Biochemist: Which surface does this nanobody cover on its target, a YcfA family protein from Cyanophyceae?

The target sequence is: MPKKIRELKSMLLKAGFTYRPAKGSHTVWIHELLPELPLTIAGKDGDDAKLYLEKEVKQRLKKLEELK

The starting nanobody is: EVQLVESGGGLVQPGGSLRLSCAASGFTFSDHQMSWVRQAPGKGLEWVATISPSGRIKDYVDSVQGRFTISRDNAKKSLYLQMNSLRAEDTAVYYCARELLDDDNGDLYAEKRGQGTLVTVSS

Co-folded model of the target and the binder:
Amino acid sequence: MPKKIRELKSMLLKAGFTYRPAKGSHTVWIHELLPELPLTIAGKDGDDAKLYLEKEVKQRLKKLEELK
Amino acid sequence: EVQLVESGGGLVQPGGSLRLSCAASGFTFSDHQMSWVRQAPGKGLEWVATISPSGRIKDYVDSVQGRFTISRDNAKKSLYLQMNSLRAEDTAVYYCARELLDDDNGDLYAEKRGQGTLVTVSS
Repeated sequence: MPKKIRELKSMLLKAGFTYRPAKGSHTVWIHELLPELPLTIAGKDGDDAKLYLEKEVKQRLKKLEELK
Repeated sequence: EVQLVESGGGLVQPGGSLRLSCAASGFTFSDHQMSWVRQAPGKGLEWVATISPSGRIKDYVDSVQGRFTISRDNAKKSLYLQMNSLRAEDTAVYYCARELLDDDNGDLYAEKRGQGTLVTVSS
């Protein structure tokens, strides 16, 4: 089953990301260890996440693990 | 229970300065990003600034960039907003907030926020 947008946001929060609002229910997510890789998430918390977004989140989480 | 208490608002002339404070309790303050949001009379909520848990990342809405500075003191569980070069359009009730959410219409919503502190900029 696809993850919900809120689930991906929870994963980013647990990993130490900071976010801010942007237009149209968008949020911009950044981690202090990955300042060059901001991630924009569109959609409401209850929507299904697209596969591309799941991959983008996973890649950032993996990169953070490699830096630890 | 999460509690946020804002203070430091007041009446100030254009070009003036104010420093807002927010006292936090009921949660592990240092684990959370914090934000300032504001609501002008008759308007919706507007995001102003966000600071990361460590304080290393700070971000601001374009209209206040260069004039406002967000900061935090995790030992004192306190959040601050230094406001310089104030303008009439900065007049609003200012709230500190932990989570920033969108409601069903896509409007900004801050579920955990204080009662706010009024900033009035008027000549």

Structural biologist: It covers exposed strands and neighbouring loops, mainly the target's Thr18 to Pro21 and Ile30 to Glu32. That surface mixes nonpolar side chains with charged ones and accessible backbone. Every structure and binding outcome here comes from a prediction model, and none is measured. Numbering runs sequentially along each chain, with no antibody scheme.

Biochemist: The first trial is Ser52Arg, in the binder's CDR2. How does it fare?

Structural biologist: It greatly underperforms the starting design in silico. The serine rests against the target's Thr18, whereas with arginine the binder cannot be placed reliably. A long, charged side chain probably lacks room here. The starting design remains the running best.

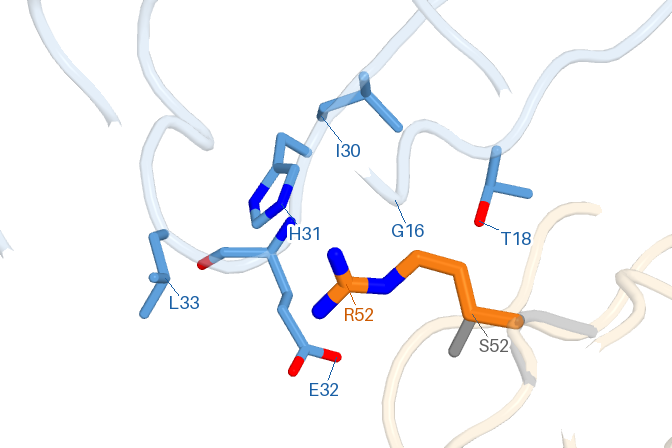
Ser52Arg is overlaid on the earlier pose, with the old side chain gray, the new one orange and target residues, including Thr18, Ile30 and Glu32, blue. These views use one predicted model apiece and draw its polar contacts as dashes; the text goes by what most predictions agree on, which may be fewer bonds.

Biochemist: What about Leu100Ile, in CDR3?

Structural biologist: Predicted binding is about the same, so leucine stays. Both residues hydrogen-bond through their backbone to the target's Tyr19 and lie against its Pro21. Isoleucine, branched closer to the backbone, gives up the packing against Tyr19 at no evident cost.

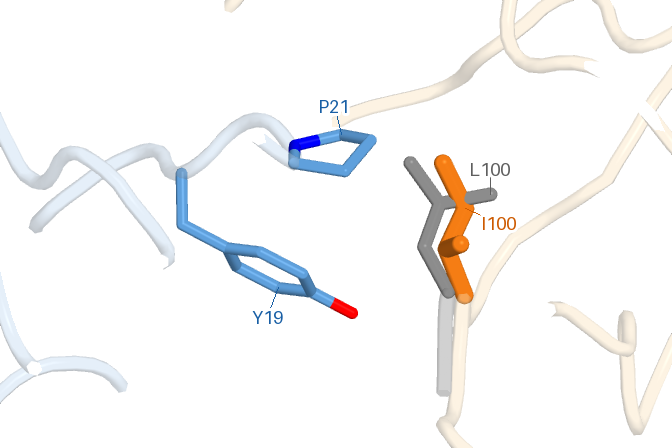
Leu100Ile is shown with the target's Tyr19 and Pro21.

Biochemist: And Leu100Trp at the same position?

Structural biologist: That change is predicted to diminish binding and is dropped. Leucine fits beside the target's Tyr19 and Pro21, but the tryptophan variant has no dependable docked arrangement. Since isoleucine is tolerated, I infer that the site takes a medium aliphatic side chain more readily than a broad ring system.

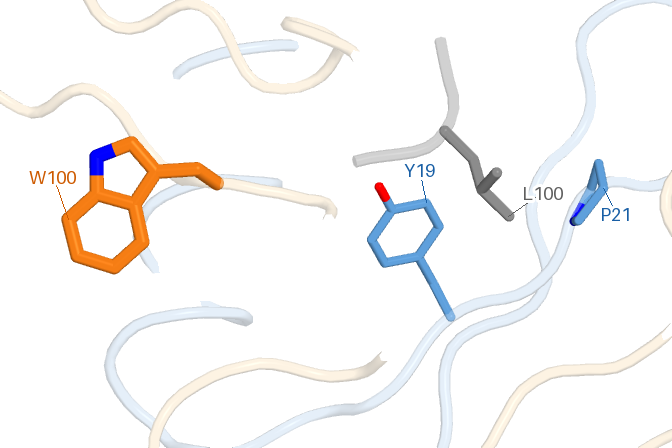
Leu100Trp is superimposed on the earlier pose beside the target's Tyr19 and Pro21.

Biochemist: What does Gln33Thr do in CDR1?

Structural biologist: The variant is expected to be a much weaker binder, so glutamine remains. Gln33 lies along the target's Thr18 and Tyr19 and hydrogen-bonds to the Tyr19 backbone. With threonine, the binder's placement becomes uncertain. Threonine can form hydrogen bonds too, but is probably too short to reach.

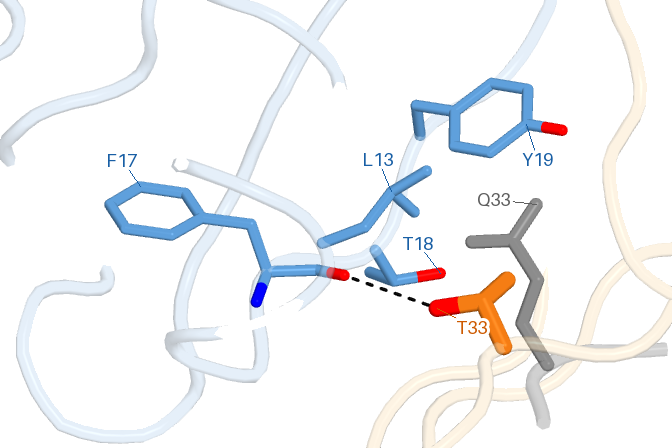
Gln33Thr appears with the target's Phe17, Thr18 and Tyr19.

Biochemist: How does Asp102Tyr, in CDR3, compare?

Structural biologist: It outperforms the running best in silico and is carried forward. The aspartate only grazes the target's Ser25. Tyrosine settles against Pro21 and Ser25 and hydrogen-bonds to the backbone of the target's Ala22. Aromatic rings pair well with proline, and these gains seem to outweigh a lost hydrogen bond between the binder's Asp104 backbone and the target's Lys44.

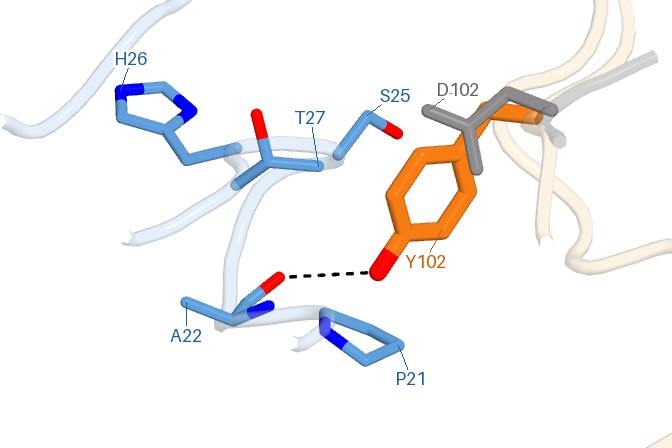
Asp102Tyr is drawn with target residues including Pro21, Ala22 and Ser25.

Biochemist: With that tyrosine in place, what comes of Thr50Ile in CDR2?

Structural biologist: Predicted binding is essentially unchanged, and threonine is retained. It brushes the target's Thr18 and Tyr19, while isoleucine leans on Arg20. An added contact does not necessarily bring a net gain.

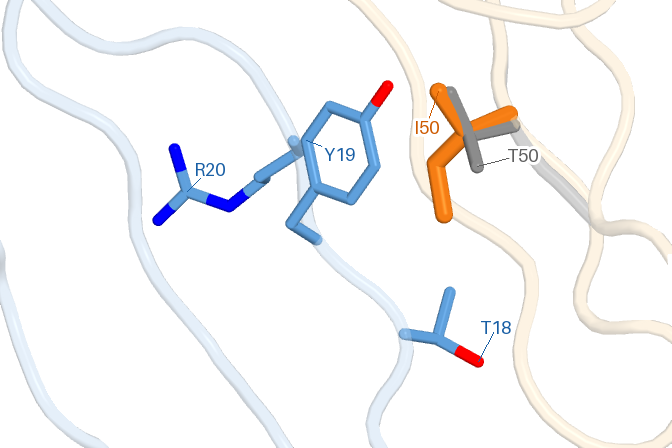
Thr50Ile is shown beside the target's Thr18, Tyr19 and Arg20.

Biochemist: Back in CDR3, what happens with Tyr102Glu?

Structural biologist: Predicted binding is weaker, so tyrosine stays. Glutamate touches and hydrogen-bonds to the target's Ser25, but lacks tyrosine's contacts with Pro21 and the Ala22 backbone. The binder's Leu108 also comes away from Pro21. With both acidic residues trailing tyrosine, this patch appears to prefer a ring that can also hydrogen-bond.

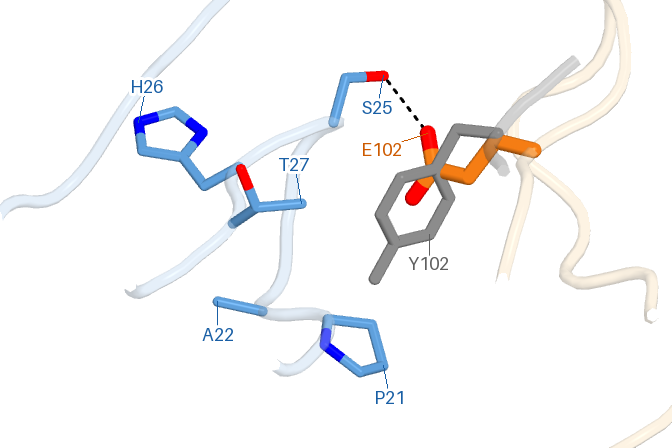
Tyr102Glu appears with target residues including Pro21, Ala22 and Ser25.

Biochemist: What is the result of Asp59His, in CDR2?

Structural biologist: It underperforms in silico and is set aside. Aspartate sits against the target's Arg20 and forms a salt bridge with it, while histidine keeps only the packing. The lost charge pairing could matter, as could the bulkier ring, and this trial cannot separate them.

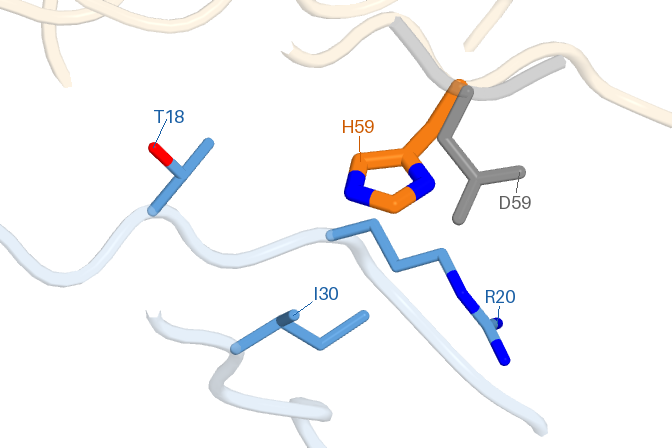
Asp59His is drawn with the target's Thr18, Arg20 and Ile30.

Biochemist: And Glu99Gly, in CDR3?

Structural biologist: It is predicted to boost binding greatly, and joins Tyr102 in the running best. Both glutamate and glycine make only glancing contact with the target's Tyr19, so the contacts do not explain the gain. Glycine may relieve crowding, remove an awkward charge or let the loop adopt a more suitable shape.

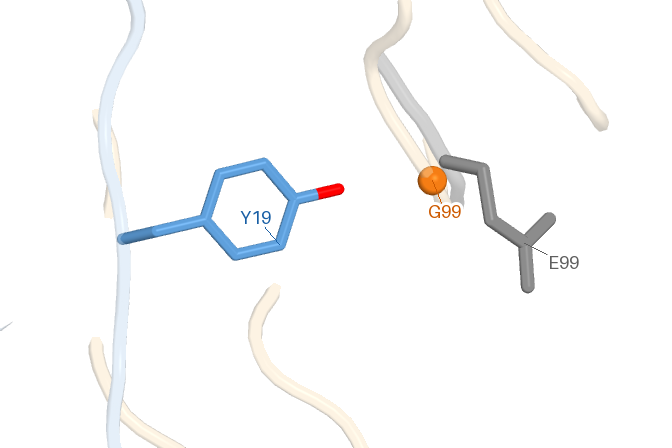
Glu99Gly is shown near the target's Tyr19.

Biochemist: Further along CDR3, how does Asp107Glu do?

Structural biologist: It performs about level with the running best in silico and is not adopted. Neither residue engages the target consistently, and the change keeps the charge while adding just a methylene group.

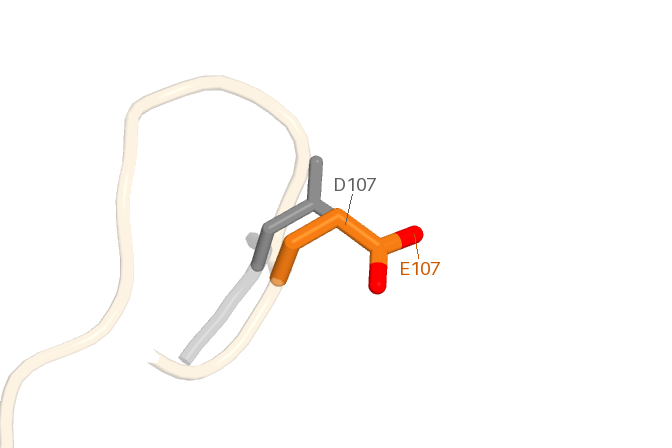
Asp107Glu is shown with no target residue near enough to draw.

Biochemist: What about Ser54Lys, in CDR2?

Structural biologist: The variant is expected to bind about as well, so serine stays. Its hydrogen bond to the target's Glu32 disappears, and lysine finds no lasting partner. That bond seems dispensable, and placing a positive charge near an acidic residue does not guarantee a salt bridge.

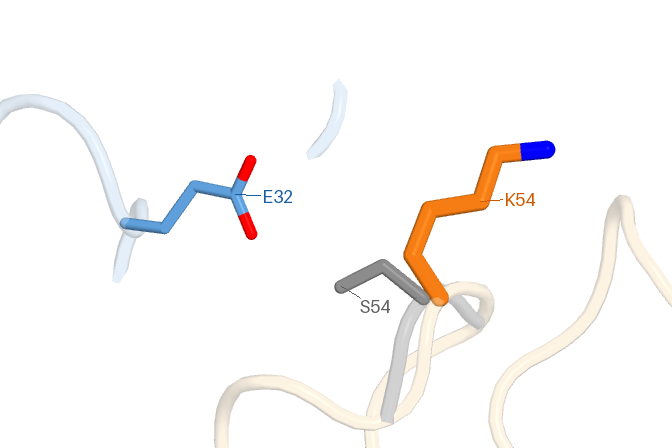
Ser54Lys appears with the target's Glu32.

Biochemist: What follows from Leu101Pro, in CDR3?

Structural biologist: Predicted binding is far weaker, and leucine is kept. It only skims the target's Asp45, and proline has no persistent contact, but the effects spread along the loop. The binder's Tyr102 loses its hydrogen bond to the target's Ala22 and its packing against Ser25, and the binder's Gly106 loses a backbone hydrogen bond to Ser25. The binder's Asp104 also approaches the like-charged Asp45. Although its Leu100 gains packing against the target's Tyr19 and Arg20, proline's constrained backbone probably bends CDR3 into a less suitable shape.

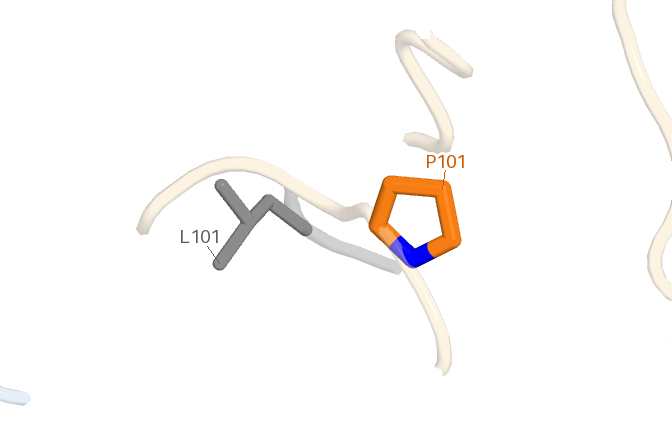
Leu101Pro is shown with the old binder overlaid on the new pose and no target residue close enough to draw.

Biochemist: Returning to CDR2, how does Ser52Asn fare?

Structural biologist: It is expected to be a weaker binder and is dropped. Asparagine keeps serine's contact with the target's Thr18 and adds a hydrogen bond to Glu32, so the contacts alone do not account for the decline. Taken with the arginine result, it suggests that this position favors a small residue.

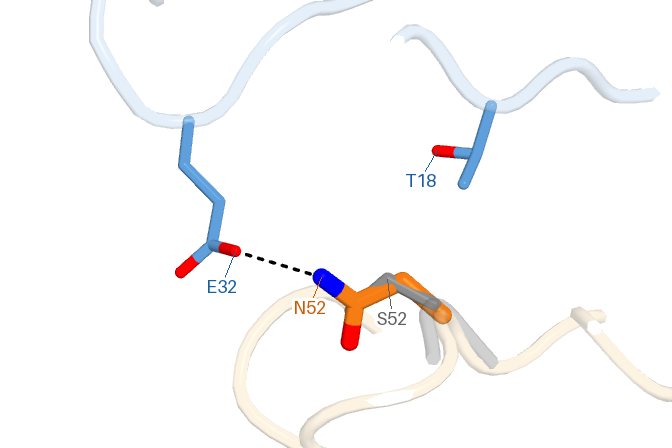
Ser52Asn is drawn with the target's Thr18 and Glu32.

Biochemist: What does Gly99Val do in CDR3?

Structural biologist: It underperforms the running best in silico, so glycine remains. Marginal contact with the target's Tyr19 persists, again offering no explanation. Because uncharged valine also trails glycine, small size or backbone freedom seems a likelier reason than charge removal alone.

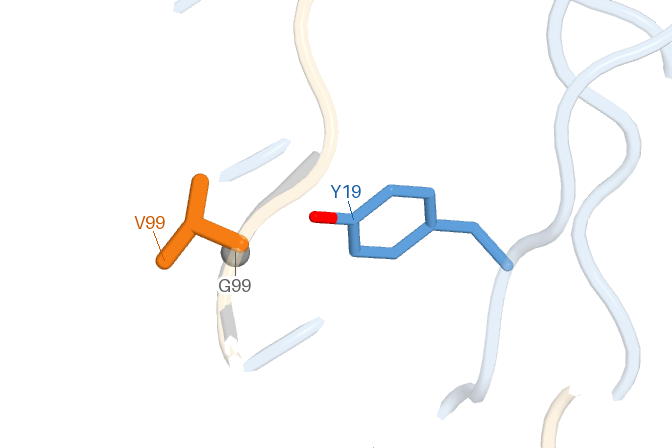
Gly99Val appears near the target's Tyr19.

Biochemist: And Gln33Ile, in CDR1?

Structural biologist: That change is predicted to diminish binding sharply and is rejected. No convincing complex emerges to replace the one in which glutamine meets the target's Thr18 and Tyr19. Isoleucine's side chain cannot hydrogen-bond to the Tyr19 backbone. Together with threonine, it suggests that both reach and a polar tip matter here.

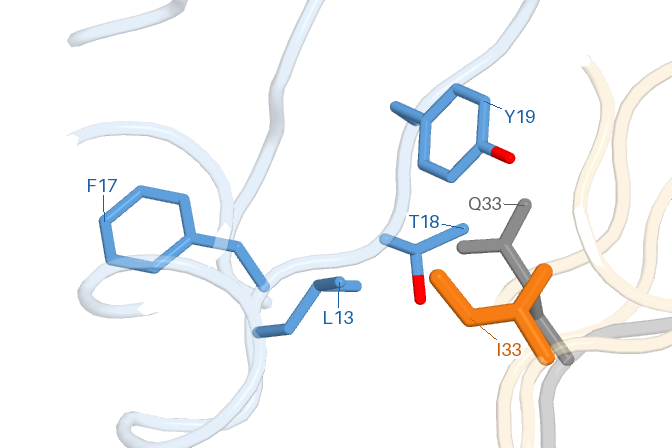
Gln33Ile is shown with the target's Phe17, Thr18 and Tyr19.

Biochemist: How does Asp59Thr compare, in CDR2?

Structural biologist: Predicted binding hardly moves, and aspartate stays. Threonine still rests against the target's Arg20, without the salt bridge. The bridge therefore looks optional, and histidine's setback more plausibly reflects its size or shape.

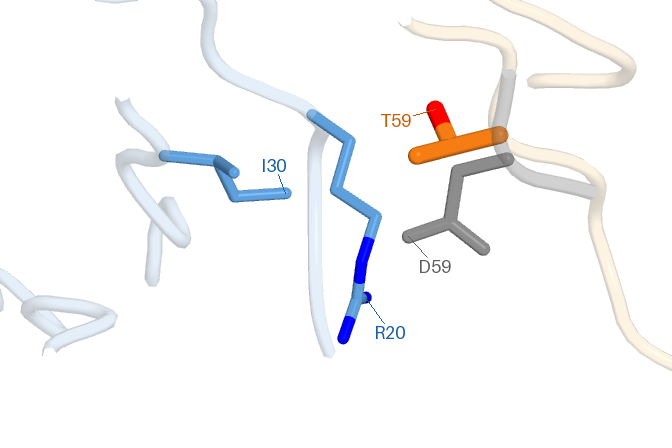
Asp59Thr is drawn beside the target's Arg20 and Ile30.

Biochemist: What happens with Pro53Ala, also in CDR2?

Structural biologist: The variant is expected to be a stronger binder and becomes the running best. Proline scarcely reaches the target's Thr18, and alanine makes no regular contact, so no new interaction at this position explains the gain. Removing the proline ring may let CDR2 settle more comfortably.

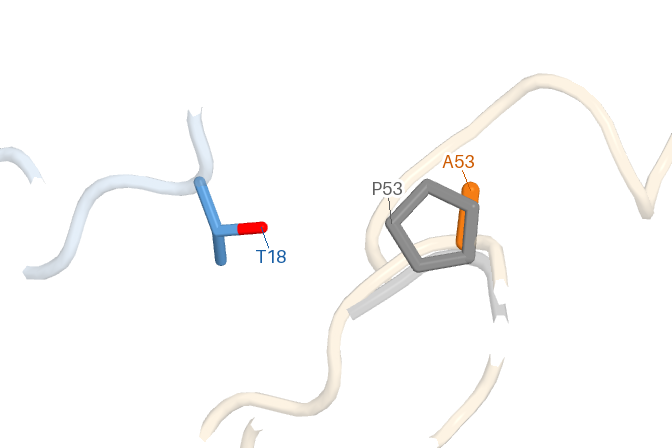
Pro53Ala appears with the target's Thr18.

Biochemist: What about Leu108Ser, in CDR3?

Structural biologist: It underperforms by a wide margin in silico, so leucine is retained. Leucine lies against the target's Pro21, a contact that small, polar serine does not maintain. The binder's Tyr102 also loses its hydrogen bond to the target's Ala22 and its packing against Ser25. Leucine probably both covers Pro21 and helps position the loop.

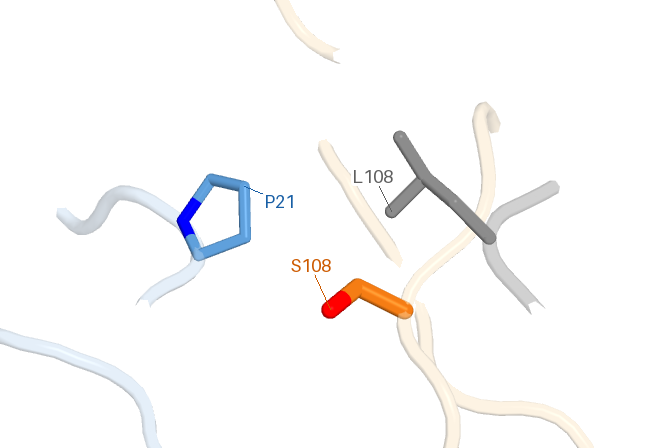
Leu108Ser is shown near the target's Pro21, with the old binder overlaid on the new pose.

Biochemist: Which design is best overall?

Structural biologist: The one combining Pro53Ala, Glu99Gly and Asp102Tyr. Its predicted binding is far stronger than the starting design's, and its interface is modelled with confidence.

Its sequence is: EVQLVESGGGLVQPGGSLRLSCAASGFTFSDHQMSWVRQAPGKGLEWVATISASGRIKDYVDSVQGRFTISRDNAKKSLYLQMNSLRAEDTAVYYCARGLLYDDNGDLYAEKRGQGTLVTVSS

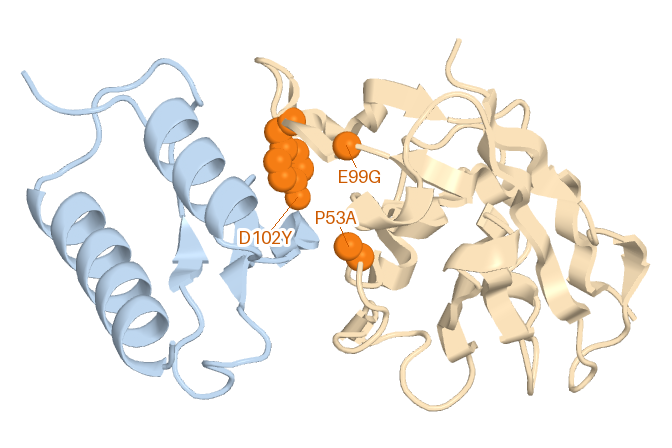
The whole final complex shows the target in pale blue and the binder in pale orange, with side chains that differ from the start as orange spheres.

Biochemist: So what does this target want from a binder?

Structural biologist: The predictions favor hydrogen bonds to its exposed backbone, combined with nonpolar cover for its Pro21. On the binder, that means Gln33 reaching the backbone of the target's Tyr19, and Tyr102 lying across Pro21 and Ser25 while bonding to Ala22. It also means leucine at 108 and a medium aliphatic residue, leucine or isoleucine, at 100. The binder's framework Trp47 meets the target's Arg20 and Pro21, and its Arg56 and Ile57 cover the area around the target's Ile30 and Glu32, though no trial tests those binder residues.

Around that core, the predictions favor small binder residues: serine at 52, alanine at 53 and glycine at 99, with aspartate or threonine at 59 against the target's Arg20. Binder positions 50, 54 and 107 tolerate the changes tried without gaining from them. The predictions argue against short branched residues at 33, larger ones at 52 or 99, histidine at 59, tryptophan at 100, proline at 101, an acidic residue at 102 and serine at 108.